The target is a DUF2171 domain-containing protein from Micromonosporaceae: MTAMRFHITEVFDIPARDGLIVVGSIRDGELVGVPRLRDDTSGELVHVLGVDHLTPRTRRTGETILVVDRADAAYVEVGRSWTVEE

The starting design is a 70-residue minibinder: RYIPARDSLEFLAAFEFAELLSLEELGEGRYLAVRRYDAEKNPHLPPGAIFEYTIIKRRGRITLDARMIQ

Computed backbone of the complex, before any changes:
């Protein structure tokens, strides 16, 4: 089974919120539920607090929105890829 | 007037149940945004609450700074 990868295209850092809002896309598949993700660069687990893909933007573009724990900020950079784990 | 970051900043506003009322480019990746919050979705705010933000966009990372003036 081919591993799905999440590619980061935008990041929103809103100080009043507990997490980073990460926008990205998946070429070969779609996410089901709250995914387990591993940063390809560091090999570390990325802690996802929430998923949103039912906004007008995500329906228009096919993008996925993740809310990521701020403790994982080091892995959050536009152009990074995360591998979806089971 | 075309502002490259408008789509992203309209998305951000909508994600927080707000409408982007105005957007001004300040230069060096900085923007001044005025947003009106939906009263029903934001019951803890004054009705029709409008806030002004400084927003920074660098390499696809968008930071919403705490507002300065209102």
């Amino acid at each position: 089974m081919t591993a799905m990868r999440f590619h980061i295209t935008e990041v929103f850092d809103i100080p009043a919120r507990d997490g980073l809002i990460v926008v990205g896309s998946i070429r070969d598949g779609e996410l089901v539920g709250v995914p387990r993700l591993r940063d390809d660069t560091s090999g570390e687990l990325v802690h996802v607090l929430g998923v949103d893909h039912l906004t007008p933007r995500t329906r228009r573009t096919g993008e996925t929105i993740l809310v990521v724990d701020r403790a994982d900020a080091a892995y959050v950079e536009v152009g990074r890829s995360w591998t979806v784990e089971e | 007037r075309y502002i490259p970051a408008r789509d992203s900043l309209e998305f951000l506003a909508a994600f927080e149940f707000a409408e982007l009322l105005s957007l001004e480019e300040l230069g060096e990746g900085r923007y001044l945004a005025v947003r009106r919050y939906d009263a029903e979705k934001n019951p803890h705010l004054p009705p029709g609450a409008i806030f002004e933000y400084t927003i920074i966009k660098r390499r696809g990372r968008i930071t919403l700074d705490a507002r300065m003036i209102q």

The site centers on the target strand from Thr9 to Asp13. Binder Gly60, Ile62 and Leu64 pair with it through backbone hydrogen bonds, while binder helix 1 covers a hydrophobic patch formed by target Phe12, Ile14, Ile21 and Ile65. All structures and effects on binding described here come from computational prediction, not from experiment.

Residues belong to the binder unless marked as the target's. Each mutant is made from and compared with the running best, initially the starting design.

## Mutant 1

Q: What does p.Arg59Lys do in the loop before strand 4?

A: Predicted binding is essentially unchanged, and the starting design stays. Both side chains are positive and only graze target Val78, so little seems to be at stake.

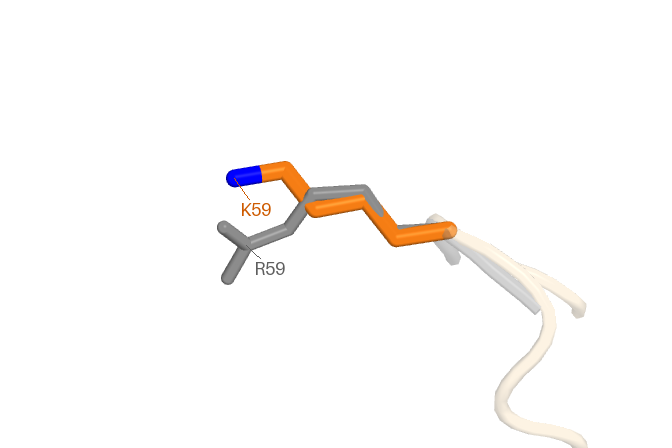
The p.Arg59Lys site, with the old side chain gray and the new one orange; target residues, blue in other close-ups, are too distant to appear. The close-ups each come from a single predicted structure, whose polar contacts are dashed; some don't hold up in repeat predictions, and the text doesn't count them.

## Mutant 2

Q: How does p.Arg59Met + p.Arg61Leu + p.Leu64Phe fare, in and beside strand 4?

A: It is predicted to diminish binding. Arg61 normally rests against target Val11, forms a salt bridge with target Asp13 and hydrogen-bonds to the backbone of target Val76. Leucine's side chain can make neither polar link, but with three mutations and no reliable placement, the cause is uncertain.

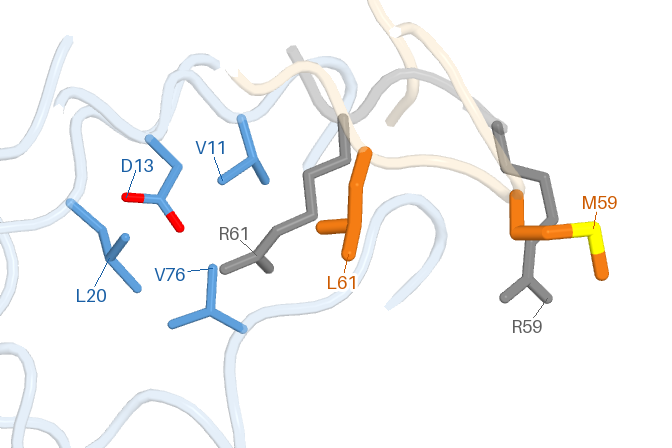
The p.Arg61Leu and p.Arg59Met mutations, laid onto the earlier pose, with target Val11, Asp13, Leu20 and Val76.

## Mutant 3

Q: What follows from p.Ser8Met + p.Phe11Ile + p.Leu12Met in helix 1?

A: Predicted binding is weaker. All three original residues touch target Phe12, and Ser8 also hydrogen-bonds to target Glu10. Losing that hydroxyl may contribute, although the new contacts are unresolved and no mutation is isolated.

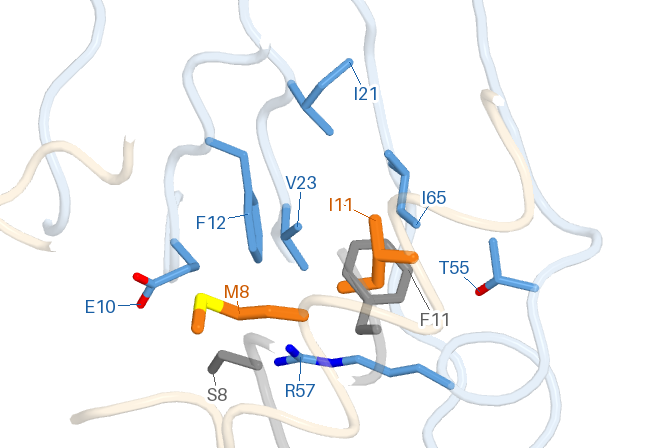
The p.Phe11Ile and p.Ser8Met mutations, with target residues including Glu10, Phe12 and Ile65.

## Mutant 4

Q: What happens when p.Phe15Asp puts an acid on helix 1?

A: The change is computed to be unfavorable. Phe15 lies against target Ile21, and a short, charged aspartate probably cannot replace that hydrophobic contact. Its own position is uncertain.

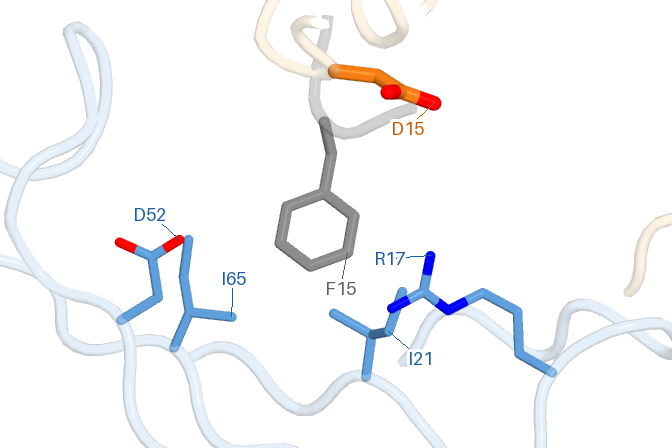
The p.Phe15Asp mutation, laid onto the earlier pose, with target Arg17, Ile21, Asp52 and Ile65.

## Mutant 5

Q: What about the opposite charge, p.Phe15Arg?

A: This is also predicted to diminish binding, and no dependable arrangement emerges. Since neither charge suits the position, the surface at target Ile21 appears to prefer a nonpolar partner.

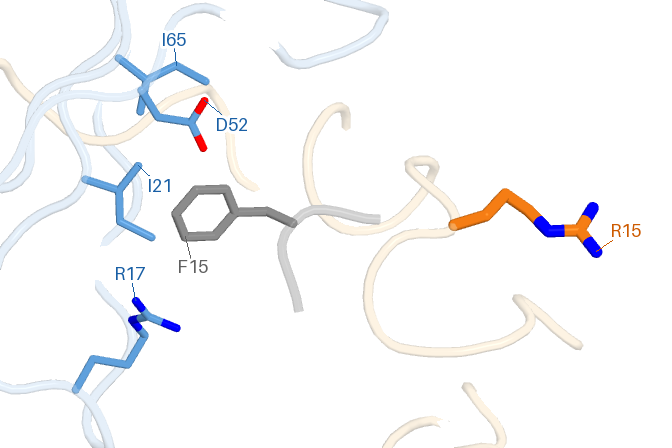
The p.Phe15Arg mutation, laid onto the earlier pose, with target Arg17, Ile21, Asp52 and Ile65.

## Mutant 6

Q: What is the effect of p.Ile62Phe in strand 4?

A: It is predicted to boost binding greatly, and becomes the running best. Phe62 keeps the backbone bonds to target Val11 and Asp13 and the contact with target Phe12, but gives up target Glu10. The larger ring plausibly fills the space beside the target's aromatic side chain better.

Elsewhere, Leu64 reaches target Phe12 and Tyr37 hydrogen-bonds to target Arg17. These gains may help offset Leu12 leaving target Ile14 and Arg35 approaching the like charge of target Arg17.

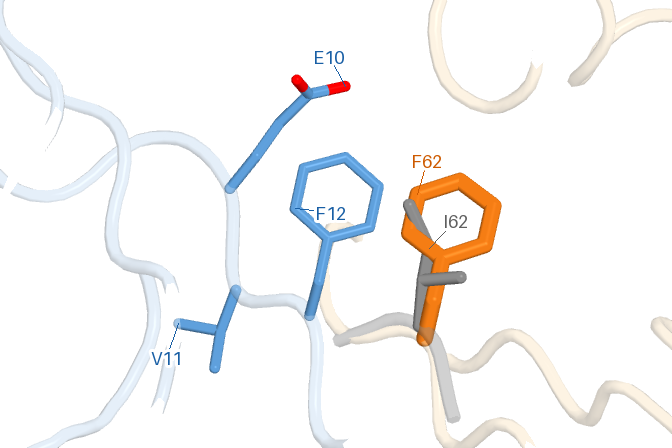
The p.Ile62Phe mutation beside target Glu10, Val11 and Phe12.

## Mutant 7

Q: How does p.Phe15Arg + p.Ile55Val + p.Lys57Arg compare?

A: Predicted binding is much weaker, with no trustworthy pose. Ile55 and Lys57, in strand 3, have no lasting target contact, whereas Phe15 in the running best touches target Ile21, Asp52 and Ile65. Arg15 is the likeliest cause, given its effect alone in mutant 5.

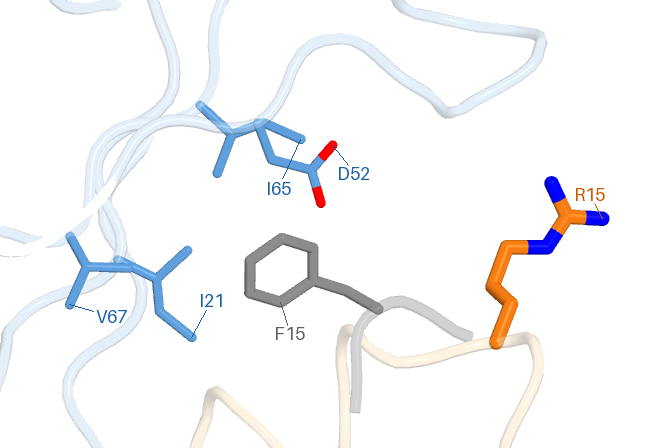
The p.Phe15Arg mutation, laid onto the earlier pose, with target Ile21, Asp52, Ile65 and Val67.

## Mutant 8

Q: What comes of replacing three phenylalanines through p.Phe11Ile + p.Phe15Glu + p.Phe62Tyr?

A: The combination is predicted to be severely damaging. The original rings cover much of the hydrophobic patch, with Phe11 against target Phe12, Val23, Thr55 and Ile65. Charge at position 15 is again suspect, but the replacements cannot be placed reliably or judged separately.

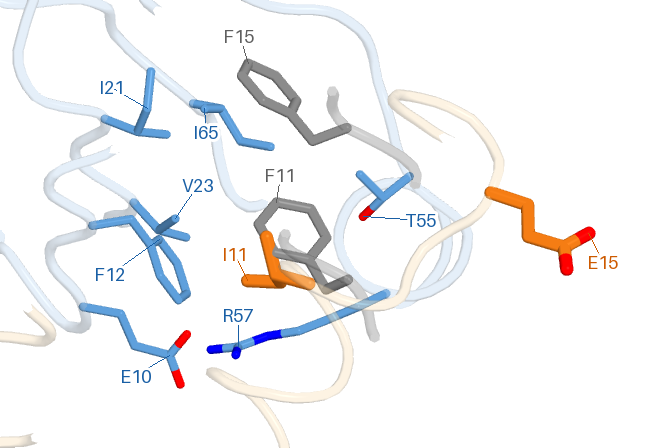
The p.Phe11Ile and p.Phe15Glu mutations, with target residues including Phe12, Ile21, Val23 and Ile65.

## Mutant 9

Q: What does p.Glu16Asp do in helix 1?

A: It is computed to be highly unfavorable. Glu16 forms a salt bridge with target Arg17. Aspartate keeps the charge but is one methylene shorter and less suited to helices, so reach or helix stability may suffer. The new geometry is uncertain.

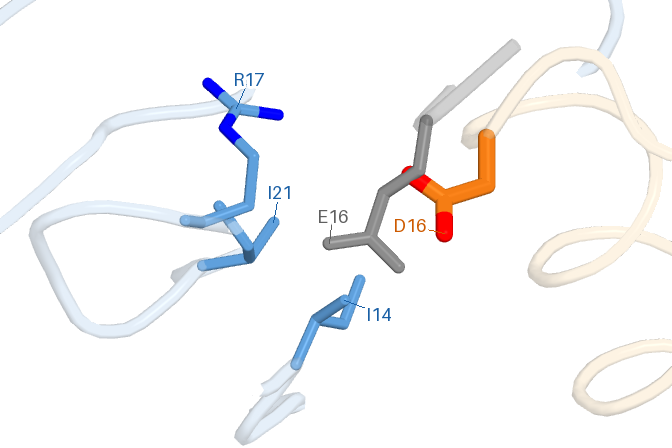
The p.Glu16Asp mutation near target Ile14, Arg17 and Ile21.

## Mutant 10

Q: How does p.Ile55Val behave on its own?

A: It is predicted to be tolerated, without displacing the running best. Neither residue steadily engages the target from strand 3, and Leu64 loses its contact with target Phe12 at no evident cost.

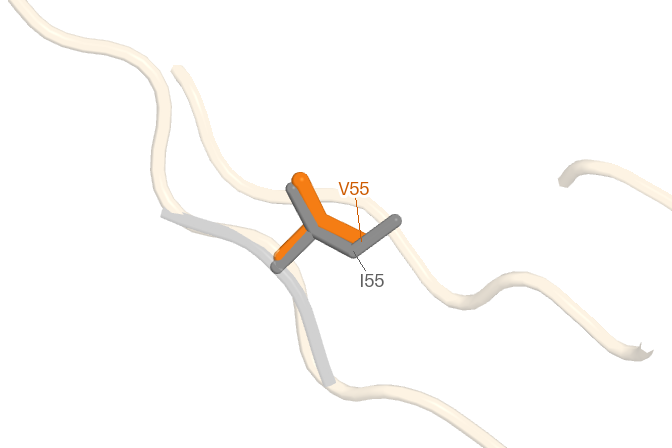
The p.Ile55Val mutation, with no target residue near enough to draw.

## Mutant 11

Q: What results from p.Arg61Pro in strand 4?

A: The modelled interface deteriorates sharply, leaving no convincing pose. Proline cannot reproduce arginine's links to target Asp13 and Val76, and its constrained backbone may also distort the strand pairing.

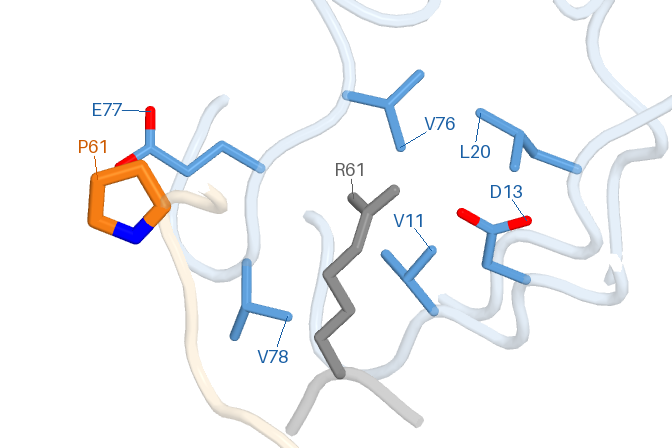
The p.Arg61Pro mutation, laid onto the earlier pose, with target residues including Val11, Asp13 and Val76.

## Mutant 12

Q: What does p.Leu64Phe do alone?

A: Predicted binding is far weaker. Leu64 sits against target Phe12 and Ile14 while its backbone bonds to target Asp13. A rigid ring may crowd this spot, though the mutant's placement is too uncertain to show it.

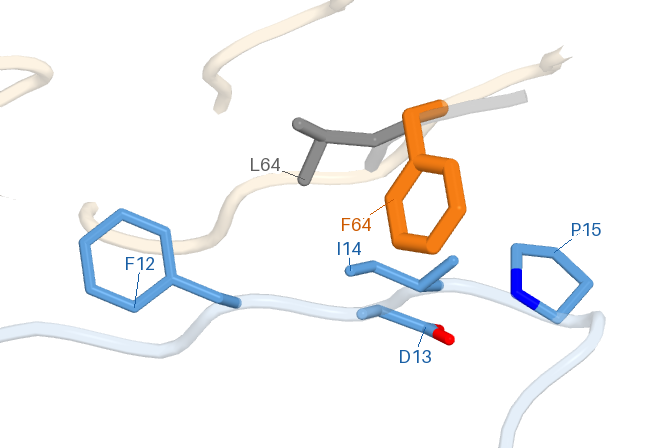
The p.Leu64Phe mutation, laid onto the earlier pose, with target Phe12, Asp13, Ile14 and Pro15.

## Mutant 13

Q: How does p.Leu12Tyr + p.Arg59Asn + p.Phe62Tyr fare?

A: It is predicted to diminish binding greatly. All three positions keep their contacts, and Tyr12 adds packing against target Asp13 and a hydrogen bond to its backbone. Phe15 and Glu16 also reach target Ile14.

However, Glu16 loses its salt bridge to target Arg17, Phe15 leaves target Asp52, and Arg61 nears the like-charged target Arg70, although Arg35 moves clear of target Arg17. The losses, or the cost of burying hydroxyls, may outweigh the gains. No single mutation can be blamed.

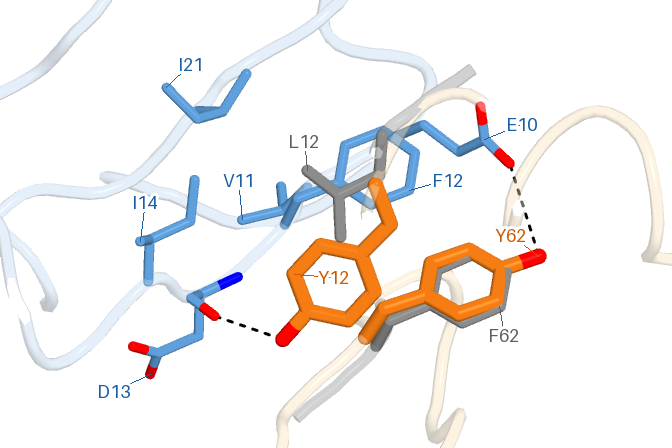
The p.Phe62Tyr and p.Leu12Tyr mutations, with target residues including Glu10, Phe12, Asp13 and Ile14.

## Mutant 14

Q: What happens with p.Gly60Val, just before strand 4?

A: It is computed to be strongly unfavorable, and the complex cannot be modelled with confidence. Gly60 makes a backbone hydrogen bond to target Val11. The loop probably needs a conformation or a close approach that branched valine resists.

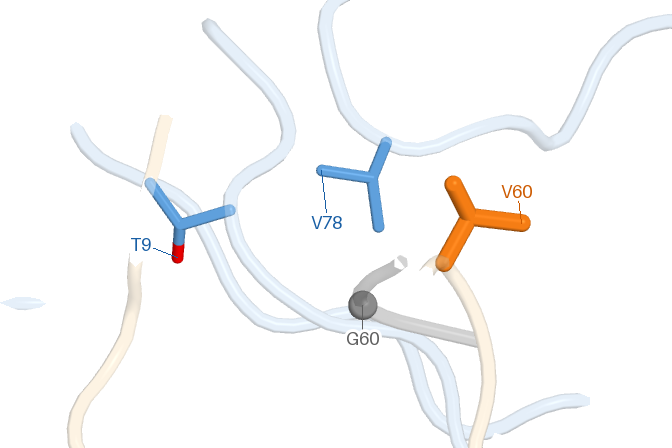
The p.Gly60Val mutation near target Thr9 and Val78.

## Mutant 15

Q: What is the effect of p.Asp65Tyr in strand 4?

A: The modelled interface improves, making this the running best. Asp65 has no steady target partner, whereas Tyr65 lies against target Pro15. Aromatic rings often pair well with proline, which may explain the gain despite Leu64 losing contact with target Phe12.

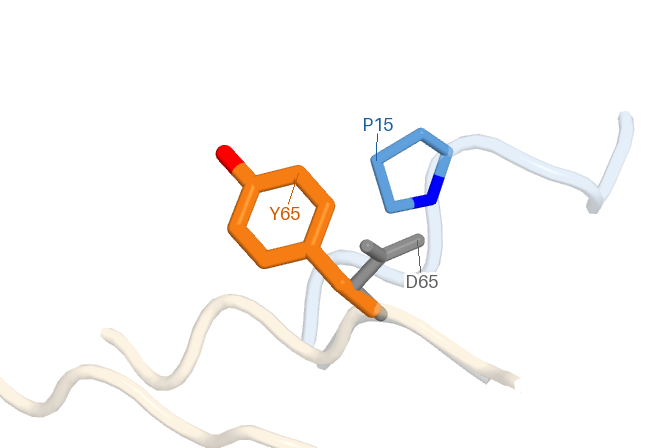
The p.Asp65Tyr mutation beside target Pro15.

## Mutant 16

Q: What follows from p.Phe11Leu + p.Phe17His + p.Arg58His?

A: The set is predicted to be advantageous, and all three mutations enter the running best. Leu11 retains contact with target Arg57 and Ile65, and trades target Phe12 and Thr55 for target Val23. Positions 17, in a loop, and 58, in strand 3, have no stable target contact before or after.

Asp7 gains salt bridges to target Arg57 and Arg60, Leu12 regains target Ile14, and Thr63 leaves target Pro15. The smaller leucine may let helix 1 settle differently, but the credit belongs to the set.

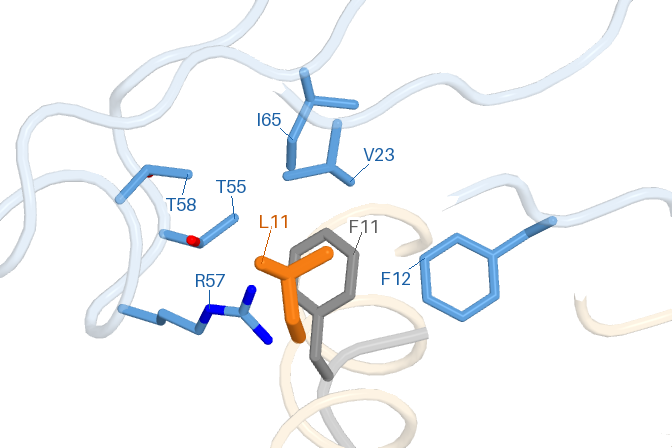
The p.Phe11Leu mutation, with target residues including Phe12, Val23, Arg57 and Ile65.

## Mutant 17

Q: What does p.Leu64Arg do in strand 4?

A: Predicted binding is much weaker, so the running best stands. No reliable pose emerges, but arginine would presumably bring bulk and charge to where leucine meets target Phe12 and Ile14. Together with mutant 12, this suggests a preference for a compact hydrophobic residue.

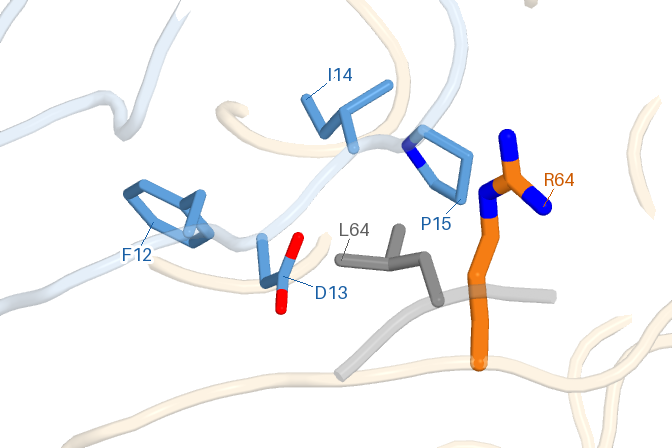
The p.Leu64Arg mutation near target Phe12, Asp13, Ile14 and Pro15.

## The resulting design

Mutant 16 is the best overall, with a confidently modelled interface and far stronger predicted binding than the starting design. It carries p.Phe11Leu + p.Phe17His + p.Arg58His + p.Ile62Phe + p.Asp65Tyr.

Its sequence is: RYIPARDSLELLAAFEHAELLSLEELGEGRYLAVRRYDAEKNPHLPPGAIFEYTIIKHRGRFTLYARMIQ

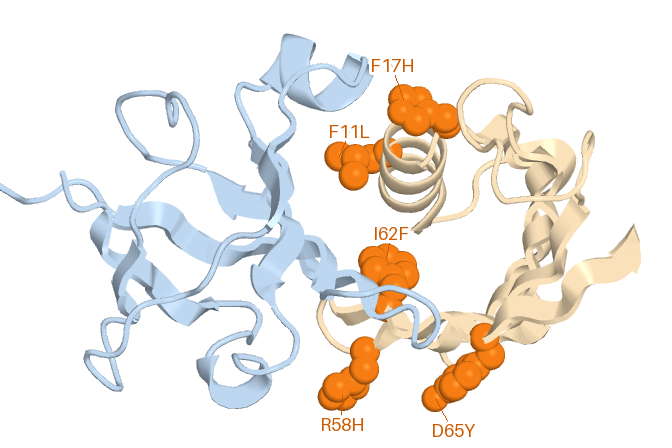
The final complex, with the target pale blue, the binder pale orange and side chains that differ from the start as orange spheres.

## What this target wants

The predictions favor a binder that pairs with the backbone of target Val11 and Asp13 through positions 60, 62 and 64. Along this stretch they prefer glycine at 60, arginine at 61 for target Asp13, phenylalanine at 62 against target Phe12, leucine at 64 beside target Ile14, and tyrosine at 65 on target Pro15.

On helix 1, they favor nonpolar residues at 11, 12 and 15 over the hydrophobic patch, and glutamate at 16 for target Arg17. Asp7 and Ser8 add polar contacts, though neither is tested alone.

The changes to avoid, as modelled, are charge at 15, a shorter acid at 16, valine at 60, proline at 61, and phenylalanine or arginine at 64. Tyrosine at 62 is doubtful, appearing only in unfavorable combinations. Conservative changes at 55 and 59 are predicted to matter little.